# Designing a nanobody against the antitoxin HicB

The target is the antitoxin HicB from Brevibacterium. Both chains are numbered sequentially from their first residue.

Target sequence: MKRVIAAKAYRDGKWWTFEIPDLGMPTPSGSGATMKPVGQAKTASKVAQEAQDLAASWVDGDPDDFEVAVQFVLPERIELIQQRAEELEVRGRADLHEAAELRRQTVRGLLKGGVSQVDAATVLGLSRQRVQQLA

Starting nanobody, the first parent: QVQLQESGGGLVQPGGSLRLSCAASGSVSSIRITGWYRQVPGKERELVATITFRGTIGFADSARGRFTISRGNAKNTVYLQMNNLKPEDTAVYYCWSLLRGTDGSDTWGQGTQVTVSS

In silico complex, binder last:
Amino acid sequence: MKRVIAAKAYRDGKWWTFEIPDLGMPTPSGSGATMKPVGQAKTASKVAQEAQDLAASWVDGDPDDFEVAVQFVLPERIELIQQRAEELEVRGRADLHEAAELRRQTVRGLLKGGVSQVDAATVLGLSRQRVQQLA
Amino acid sequence: QVQLQESGGGLVQPGGSLRLSCAASGSVSSIRITGWYRQVPGKERELVATITFRGTIGFADSARGRFTISRGNAKNTVYLQMNNLKPEDTAVYYCWSLLRGTDGSDTWGQGTQVTVSS
């Protein structure tokens, strides 16, 4: 059974800095503040492994007993761009779905009206296979 | 018991370099993490860099890009290479180690002074 530990990672100069907030310990100053494990990885793909090693060392445990869930925190401006792109993709997918349904209705309407599949393909500029798929 | 002894501090001009060493002795197999903190008089000690037993490295913002941390061949010595030093790096630098145990025991060296001044 693996303990799942959350890590937060962000780009910090040429490094990916990560922290494991749930593994705090008291600071040496005695002020009551806690010290949290912080590490760095050169590439984003290495963050999970490096965080796993840090967590295990911090608690004096076996790396194989941990699974690290990394949350990559993006700058706000970049998050907004990503969010806008996702919104456009959702709307575009819905529009494409509606267009596909309307094309199906067009083919079926012609066939119900007595137009052959061969003629429907010619009229609509589609292959015979495509007309059959939409029927 | 683990004892830590720092060395390598001194006076250096801005833009210069120093290499700090932290030699560990005693029950060194109990060390899980070794790191460097620094302290300016009147302020709390602040993290500079850490290295775990398995080699995972971390740096504070002020150290990134200018400092490196490494472990010697014998693994009982940890080095902090400080390059492009600035007056704000002036502090007492302490070696610190987190030790095995459920209580999170740690130990500190006596400190070594780094002064960056023209």

Every structure and every binding outcome below comes from a computer model, not from a laboratory measurement.

## Phe53Tyr and Phe59Gly

Problem: Both positions lie in the binder's second binding loop, CDR2. If Phe53Tyr and Phe59Gly were made together, would you call the result a stronger or weaker predicted binder?

Solution: Neither; the model rates it comparable to the parent, which stays as it was. Phe53 only grazes the target's Ser57, while Tyr53 rests against it. Phe59 lies on the target's Gln40, a contact Gly59 gives up for a faint touch on Val38. A small gain at 53 may offset the loss at 59, but the pair cannot show this.

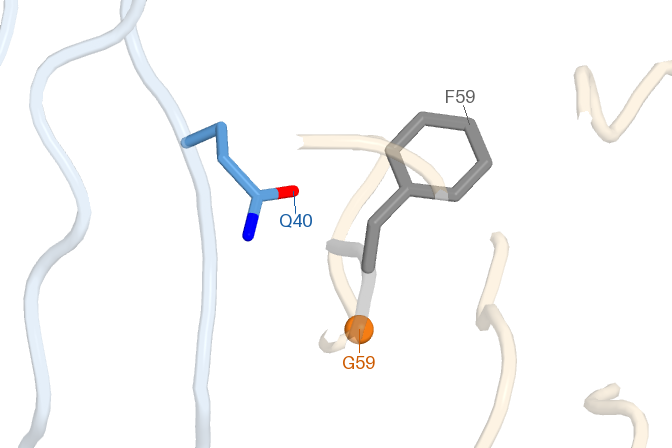
Phe59Gly beside the target's Gln40, with the old side chain in gray, the new one in orange and the target in blue. Only one of the repeated predictions is pictured each time, with dashes for its possible hydrogen bonds; the discussion ignores those that don't recur across predictions.

## Arg32Ile and Leu98Ile

Problem: Arg32 is in CDR1 and Leu98 in CDR3. If I introduce Arg32Ile and Leu98Ile, does predicted binding go down?

Solution: Yes, it drops, and the parent is kept. In the parent, Arg32 hydrogen-bonds to the backbone of the target's Ser57 and Trp58 and also touches Val59 and Asp60. Leu98 lies against Met25 and Trp58. The variant's pose is too uncertain to read. Isoleucine cannot make arginine's hydrogen bonds, which may contribute, though the two changes are not separated.

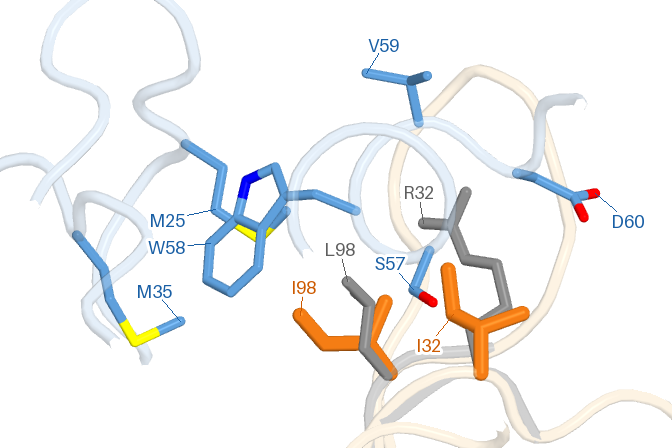
Arg32Ile and Leu98Ile laid onto the parent's pose, near the target's Met25, Met35, Ser57, Trp58, Val59 and Asp60.

## Arg54Pro and Arg100Tyr

Problem: Up, down or flat: predicted binding after Arg54Pro in CDR2 and Arg100Tyr in CDR3?

Solution: Down, so neither substitution is carried forward. Arg54 sits against the target's Asp53 and Pro63, and Arg100 forms a salt bridge with Asp60. The model gives no dependable pose for the replacements. Both remove a positive charge near an acidic target residue, a plausible reason for the loss, but their shares remain unknown.

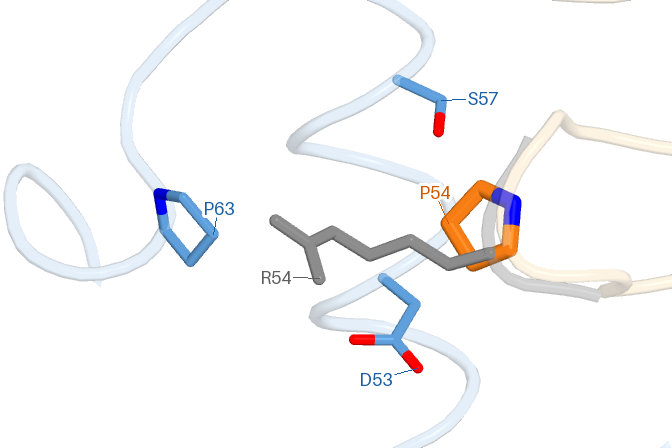
Arg54Pro near the target's Asp53, Ser57 and Pro63.

## Ile57Val and Leu98Arg

Problem: Would the candidate with Ile57Val in CDR2 and Leu98Arg in CDR3 outcompete the parent for the target?

Solution: Yes, plausibly it would; predicted binding improves, and Val57 and Arg98 join the new parent. Val57 keeps the backbone-to-backbone hydrogen bond with the target's Gln40. Arg98 still lies on Trp58 but loses Leu98's contact with Met25. Elsewhere, Arg54 leaves Pro63 and Arg64 loses a hydrogen bond to Thr17. These contacts do not explain the gain.

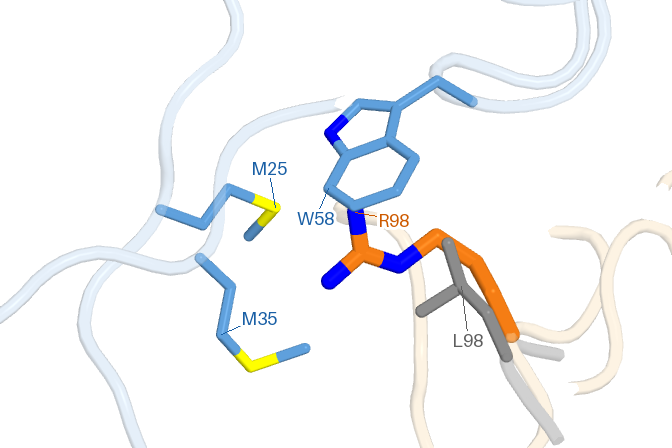
Leu98Arg near the target's Met25, Met35 and Trp58.

## Arg54Ile, Thr56Tyr and Asp106Glu

Problem: Can I make Arg54Ile and Thr56Tyr in CDR2, plus Asp106Glu in CDR3, without worrying about losing predicted binding?

Solution: No, binding likely drops, and by a large margin; the parent stands. Its Arg54 forms a salt bridge with the target's Asp53, Thr56 hydrogen-bonds to Glu50 and Asp53, and Asp106 makes only slight contact with Met35. No trustworthy pose shows what replaces them. Losing the charge pairing at 54 may hurt, but three changes came together.

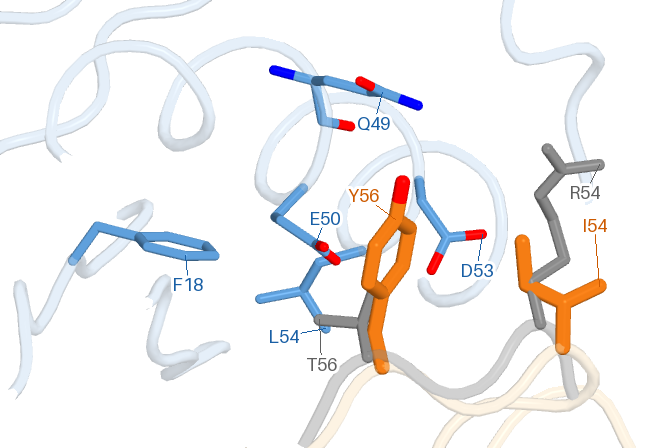
Arg54Ile and Thr56Tyr laid onto the parent's pose, near the target's Phe18, Gln49, Glu50, Asp53 and Leu54.

## Arg32Pro, Arg54Glu and Val57Ala

Problem: If Arg32Pro in CDR1 were combined with Arg54Glu and Val57Ala in CDR2, would you call the result a stronger or weaker predicted binder?

Solution: Weaker, by a large margin, so the parent is unchanged. It has Arg32 bonded to the backbone of the target's Ser57 and Trp58, Arg54 paired with Asp53, and Val57 joined to Gln40 through backbones. The new contacts cannot be read reliably. Glu54 would bring a negative charge towards acidic Asp53, a likely but unisolated contributor.

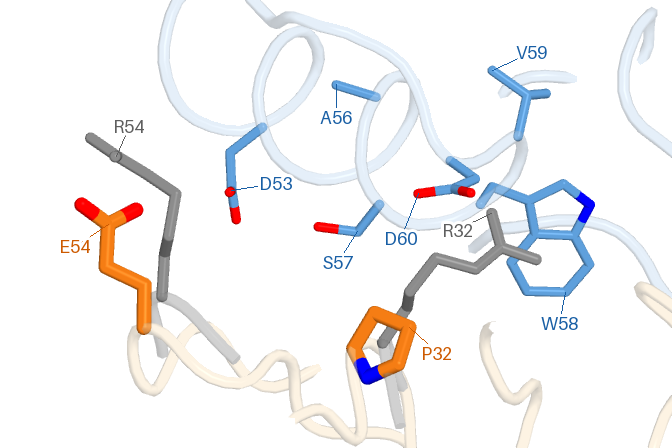
Arg32Pro and Arg54Glu laid onto the parent's pose, near the target's Asp53, Ala56, Ser57, Trp58, Val59 and Asp60.

## Thr52Ser, Gly58Tyr and Arg100Val

Problem: If I introduce Thr52Ser and Gly58Tyr in CDR2 with Arg100Val in CDR3, does predicted binding go down?

Solution: Yes, it drops, and all three are set aside. Thr52 hydrogen-bonds to the target's Asp53 and touches Leu54 and Ser57. Gly58 skims Val38, Gly39 and Gln40, while Arg100 is only lightly in contact with Asp60. The variant's pose is unclear. Tyrosine's bulk may crowd the spot where glycine passes the target, though this trial cannot single it out.

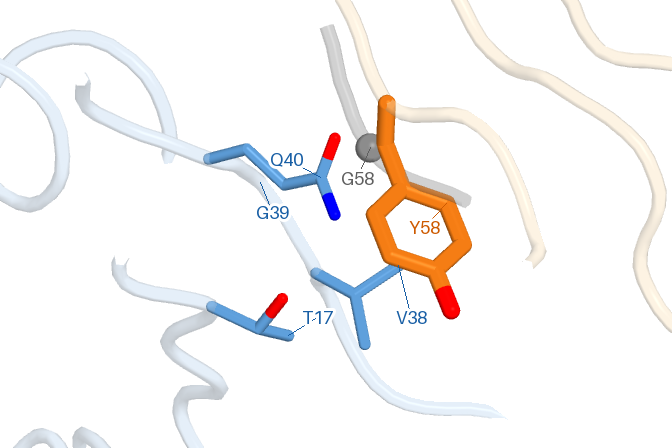
Gly58Tyr near the target's Thr17, Val38, Gly39 and Gln40.

## Arg32Tyr and Gly58Val

Problem: Up, down or flat: predicted binding after Arg32Tyr in CDR1 and Gly58Val in CDR2?

Solution: Down, and far down; the parent remains. Arg32 is again the residue bonded to the backbone of the target's Ser57 and Trp58 and resting on Asp60, while Gly58 lightly touches Val38, Gly39 and Gln40. No reliable new pose is available. Tyrosine lacks arginine's positive charge and valine is bulkier than glycine, so either change could be responsible.

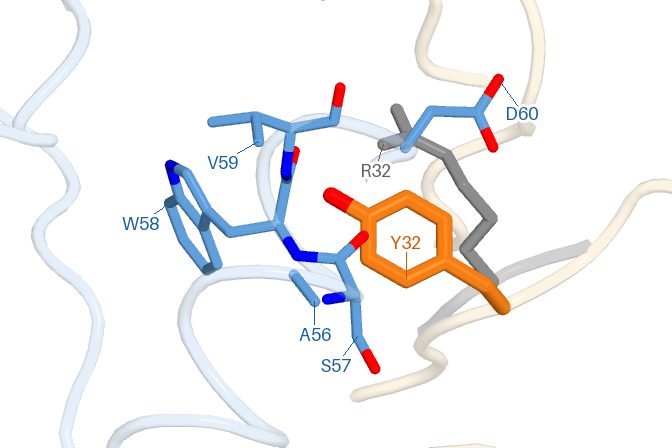
Arg32Tyr laid onto the parent's pose, near the target's Ala56, Ser57, Trp58, Val59 and Asp60.

## Asp103His and Asp106Asn

Problem: Would the candidate with Asp103His and Asp106Asn, both in CDR3, outcompete the parent for the target?

Solution: Yes, plausibly it would; predicted binding improves, and His103 and Asn106 are carried forward. Asp103 has no lasting contact, whereas the backbone of His103 hydrogen-bonds to the target's Asp60. Asp106 only brushes Met35, while Asn106 rests on Met25. Removing negative charge near acidic Asp60 may help, but the two substitutions are not separated.

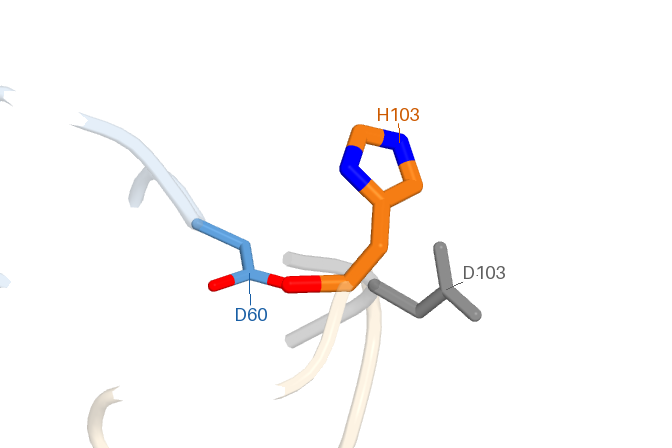
Asp103His near the target's Asp60.

## Thr56Tyr

Problem: Can I make Thr56Tyr in CDR2 without worrying about losing predicted binding?

Solution: No, binding likely drops, and steeply; Thr56 stays. It lies against the target's Glu50 and hydrogen-bonds to Asp53. Tyr56 has no dependable pose, so its contacts are unknown. With nothing else changed, the predicted loss belongs to this substitution, perhaps because tyrosine is too large for threonine's place.

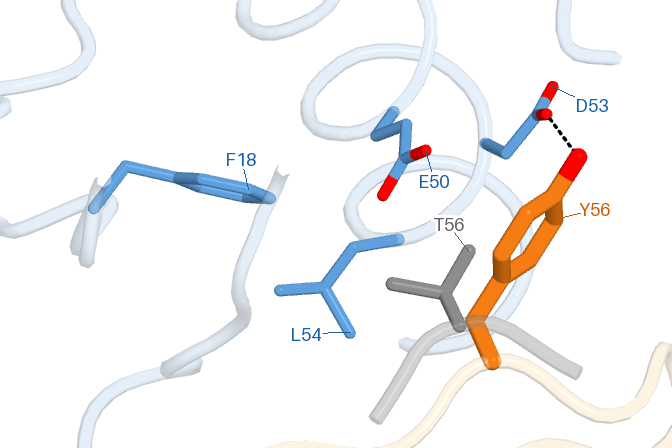
Thr56Tyr near the target's Phe18, Glu50, Asp53 and Leu54.

## Val57Ile, Arg98Leu and His103Asp

Problem: These substitutions restore three starting residues, one in CDR2 and two in CDR3. If Val57Ile, Arg98Leu and His103Asp were made, would you call the result a stronger or weaker predicted binder?

Solution: Weaker, so the parent keeps Val57, Arg98 and His103. Ile57 preserves the backbone pairing with the target's Gln40. Arg98 touches Met25 and Trp58 and hydrogen-bonds to Trp58's backbone; Leu98 keeps only Met25. Asp103 loses the backbone bond to Asp60. Elsewhere, Trp96 gains Met35, but Arg32 leaves Ser57 and Glu44 loses Thr27 and Ala33. Lost polar contacts may outweigh the gain.

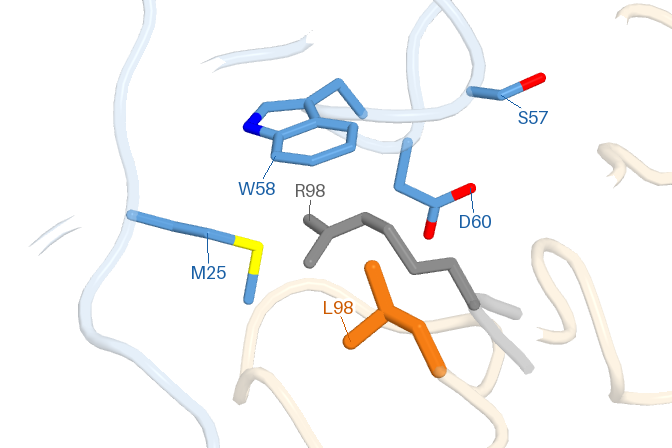
Arg98Leu near the target's Met25, Ser57, Trp58 and Asp60.

## Phe59Trp

Problem: If I introduce Phe59Trp in CDR2, does predicted binding go down?

Solution: No, it goes up, and Trp59 enters the parent. Phe59 lies on the target's Gln40 and hydrogen-bonds to it through its own backbone. Trp59 keeps both interactions and also reaches Trp15, while the binder's Trp96 settles against Met35. Tryptophan's larger aromatic surface probably suits this patch, and here the substitution stands alone.

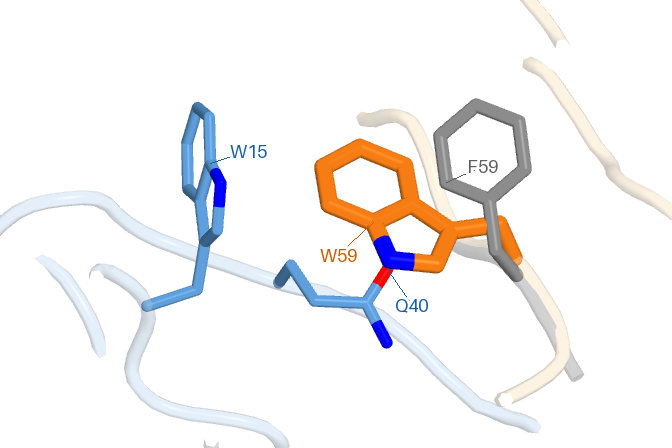
Phe59Trp near the target's Trp15 and Gln40.

## Thr56Asn

Problem: Up, down or flat: predicted binding after Thr56Asn in CDR2?

Solution: Down, by a large margin, so Thr56 remains. Its contact with the target's Glu50 and hydrogen bond to Asp53 shrink to slight touches from Asn56. Arg32 gains Asp60 but loses Ser57 and a bond to Ala56's backbone; Arg54 gains a hydrogen bond to Ser57, while Thr52 loses one to Asp53. The weakened polar contacts are a likely cause.

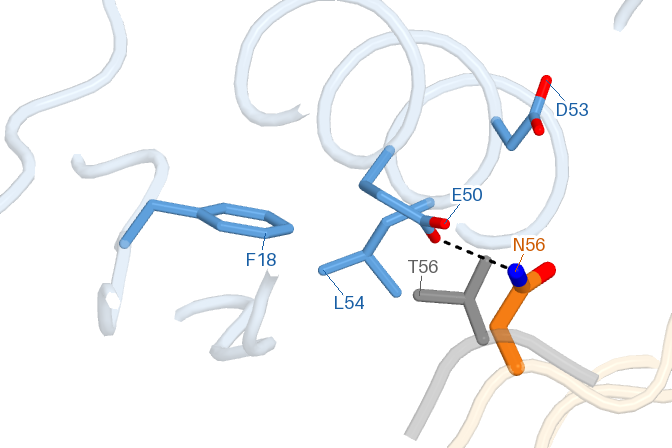
Thr56Asn near the target's Phe18, Glu50, Asp53 and Leu54.

## Ile33Val

Problem: Would the candidate with Ile33Val in CDR1 outcompete the parent for the target?

Solution: No, plausibly it would lose, and Ile33 is kept. Both side chains rest on the target's Ser57 and Trp58, so the direct contacts look alike. Thr56, however, loses its contact with Glu50. Valine is slightly smaller and may fill the space less well, though the contacts only hint at why binding is predicted to fall.

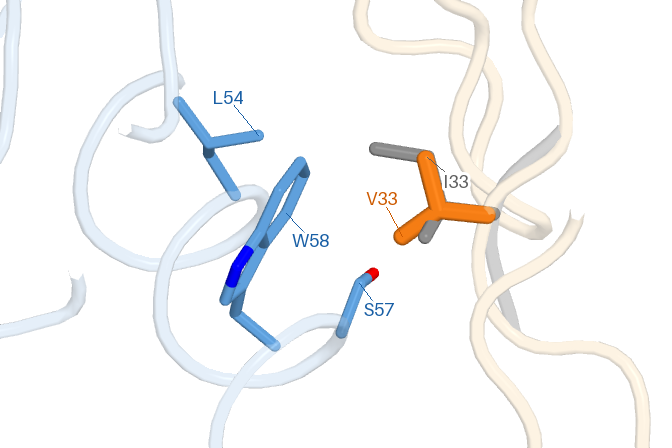
Ile33Val near the target's Leu54, Ser57 and Trp58.

## Phe53Asp, Thr56Asn and Val57Tyr

Problem: Can I make Phe53Asp, Thr56Asn and Val57Tyr, all in CDR2, without worrying about losing predicted binding?

Solution: Yes, binding should improve, and all three enter the parent. Phe53 has no lasting contact; Asp53 hydrogen-bonds to the target's Ser57. Asn56 now bonds to Glu50, replacing Thr56's contact there and its bond to target Asp53. Tyr57 gives up the backbone pairing with Gln40 for a light touch. Elsewhere, Arg54 gains Pro63 and Asp61 gains Tyr10, while Arg32 and Thr52 lose some contacts. The polar fit at Ser57 may help, but the trio shares the credit.

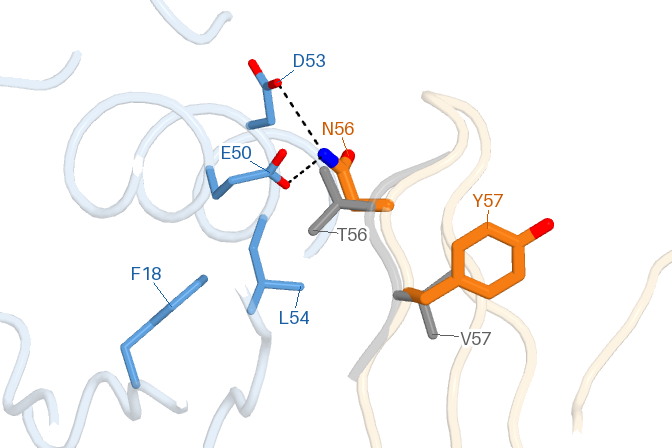
Thr56Asn and Val57Tyr near the target's Phe18, Glu50, Asp53 and Leu54.

## Arg32Asn and Tyr57Gln

Problem: If Arg32Asn in CDR1 and Tyr57Gln in CDR2 were made, would you call the result a stronger or weaker predicted binder?

Solution: Weaker, by a large margin; the parent keeps Arg32 and Tyr57. Arg32 touches the target's Ser57 and forms a salt bridge with Asp60. Asn32 instead hydrogen-bonds to Ser57's backbone. Gln57 regains the backbone pairing with Gln40 that Tyr57 lacks, yet this does not rescue the candidate. Losing the charge pairing with Asp60 is a likely contributor.

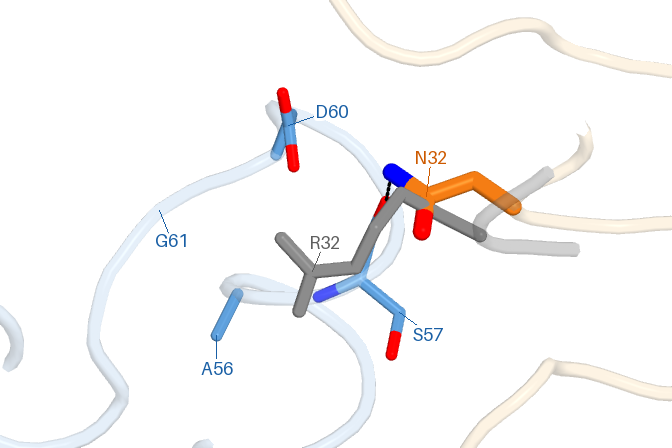
Arg32Asn near the target's Ala56, Ser57, Asp60 and Gly61.

## Ile33Met, Asp53Tyr and Trp59Thr

Problem: If I introduce Ile33Met in CDR1 with Asp53Tyr and Trp59Thr in CDR2, does predicted binding go down?

Solution: Yes, it drops a long way, and the parent is retained. Ile33 rests on the target's Ser57 and Trp58, Asp53 hydrogen-bonds to Ser57, and Trp59 covers Trp15 and Gln40. The replacements have no reliable pose. Threonine cannot offer tryptophan's aromatic surface, which may matter, but the three effects are mixed.

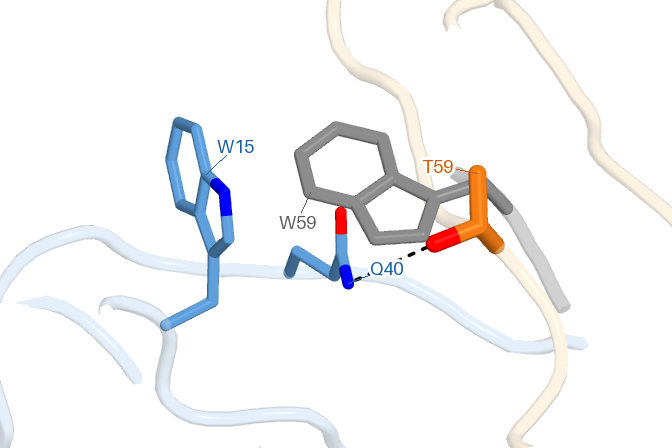
Trp59Thr near the target's Trp15 and Gln40.

## The final design

The overall best is the parent that emerged from Phe53Asp, Thr56Asn and Val57Tyr. It is predicted to bind far better than the start, with moderate confidence in its modelled interface. It differs by Phe53Asp, Thr56Asn, Ile57Tyr, Phe59Trp, Leu98Arg, Asp103His and Asp106Asn.

Final nanobody sequence: QVQLQESGGGLVQPGGSLRLSCAASGSVSSIRITGWYRQVPGKERELVATITDRGNYGWADSARGRFTISRGNAKNTVYLQMNNLKPEDTAVYYCWSRLRGTHGSNTWGQGTQVTVSS

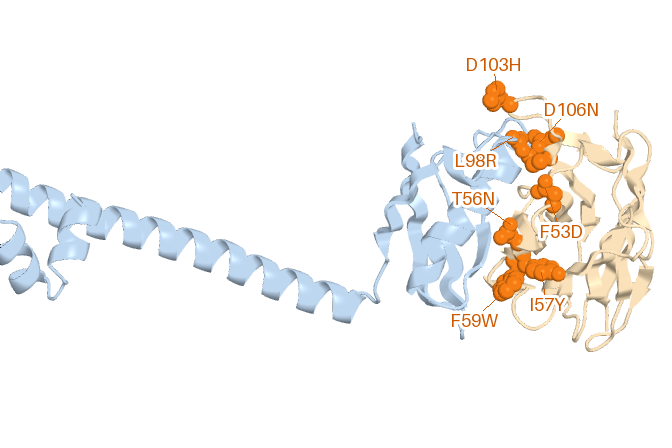
The whole final complex, with the target in pale blue, the binder in pale orange and the side chains that differ from the start as orange spheres.

## What this target wants from a binder

The predictions favor positive charge facing the target's acidic helix and the loop after it. Arg32 and Arg54 serve Asp60 and Asp53, and every candidate that replaced either one fell, though always alongside other changes. Arg100 looks useful near Asp60, with the same doubt. At 98, arginine is favored over leucine beside Trp58, but never in isolation.

The clearest single lesson is at 59: a broad aromatic side chain, tryptophan above phenylalanine, suits Trp15 and Gln40. Position 33 favors isoleucine against Ser57 and Trp58, and even trimming it to valine is predicted to cost binding.

Position 56 wants a modest polar side chain near Glu50, and tyrosine is best avoided. Asparagine there depends on its surroundings: it fares badly alone but well beside Asp53 and Tyr57. A small polar or acidic residue at 53 can reach Ser57, although its own share is untested. Keeping glycine at 58 looks prudent, as does avoiding aspartate at 103 near the target's Asp60; both lessons rest on combined changes.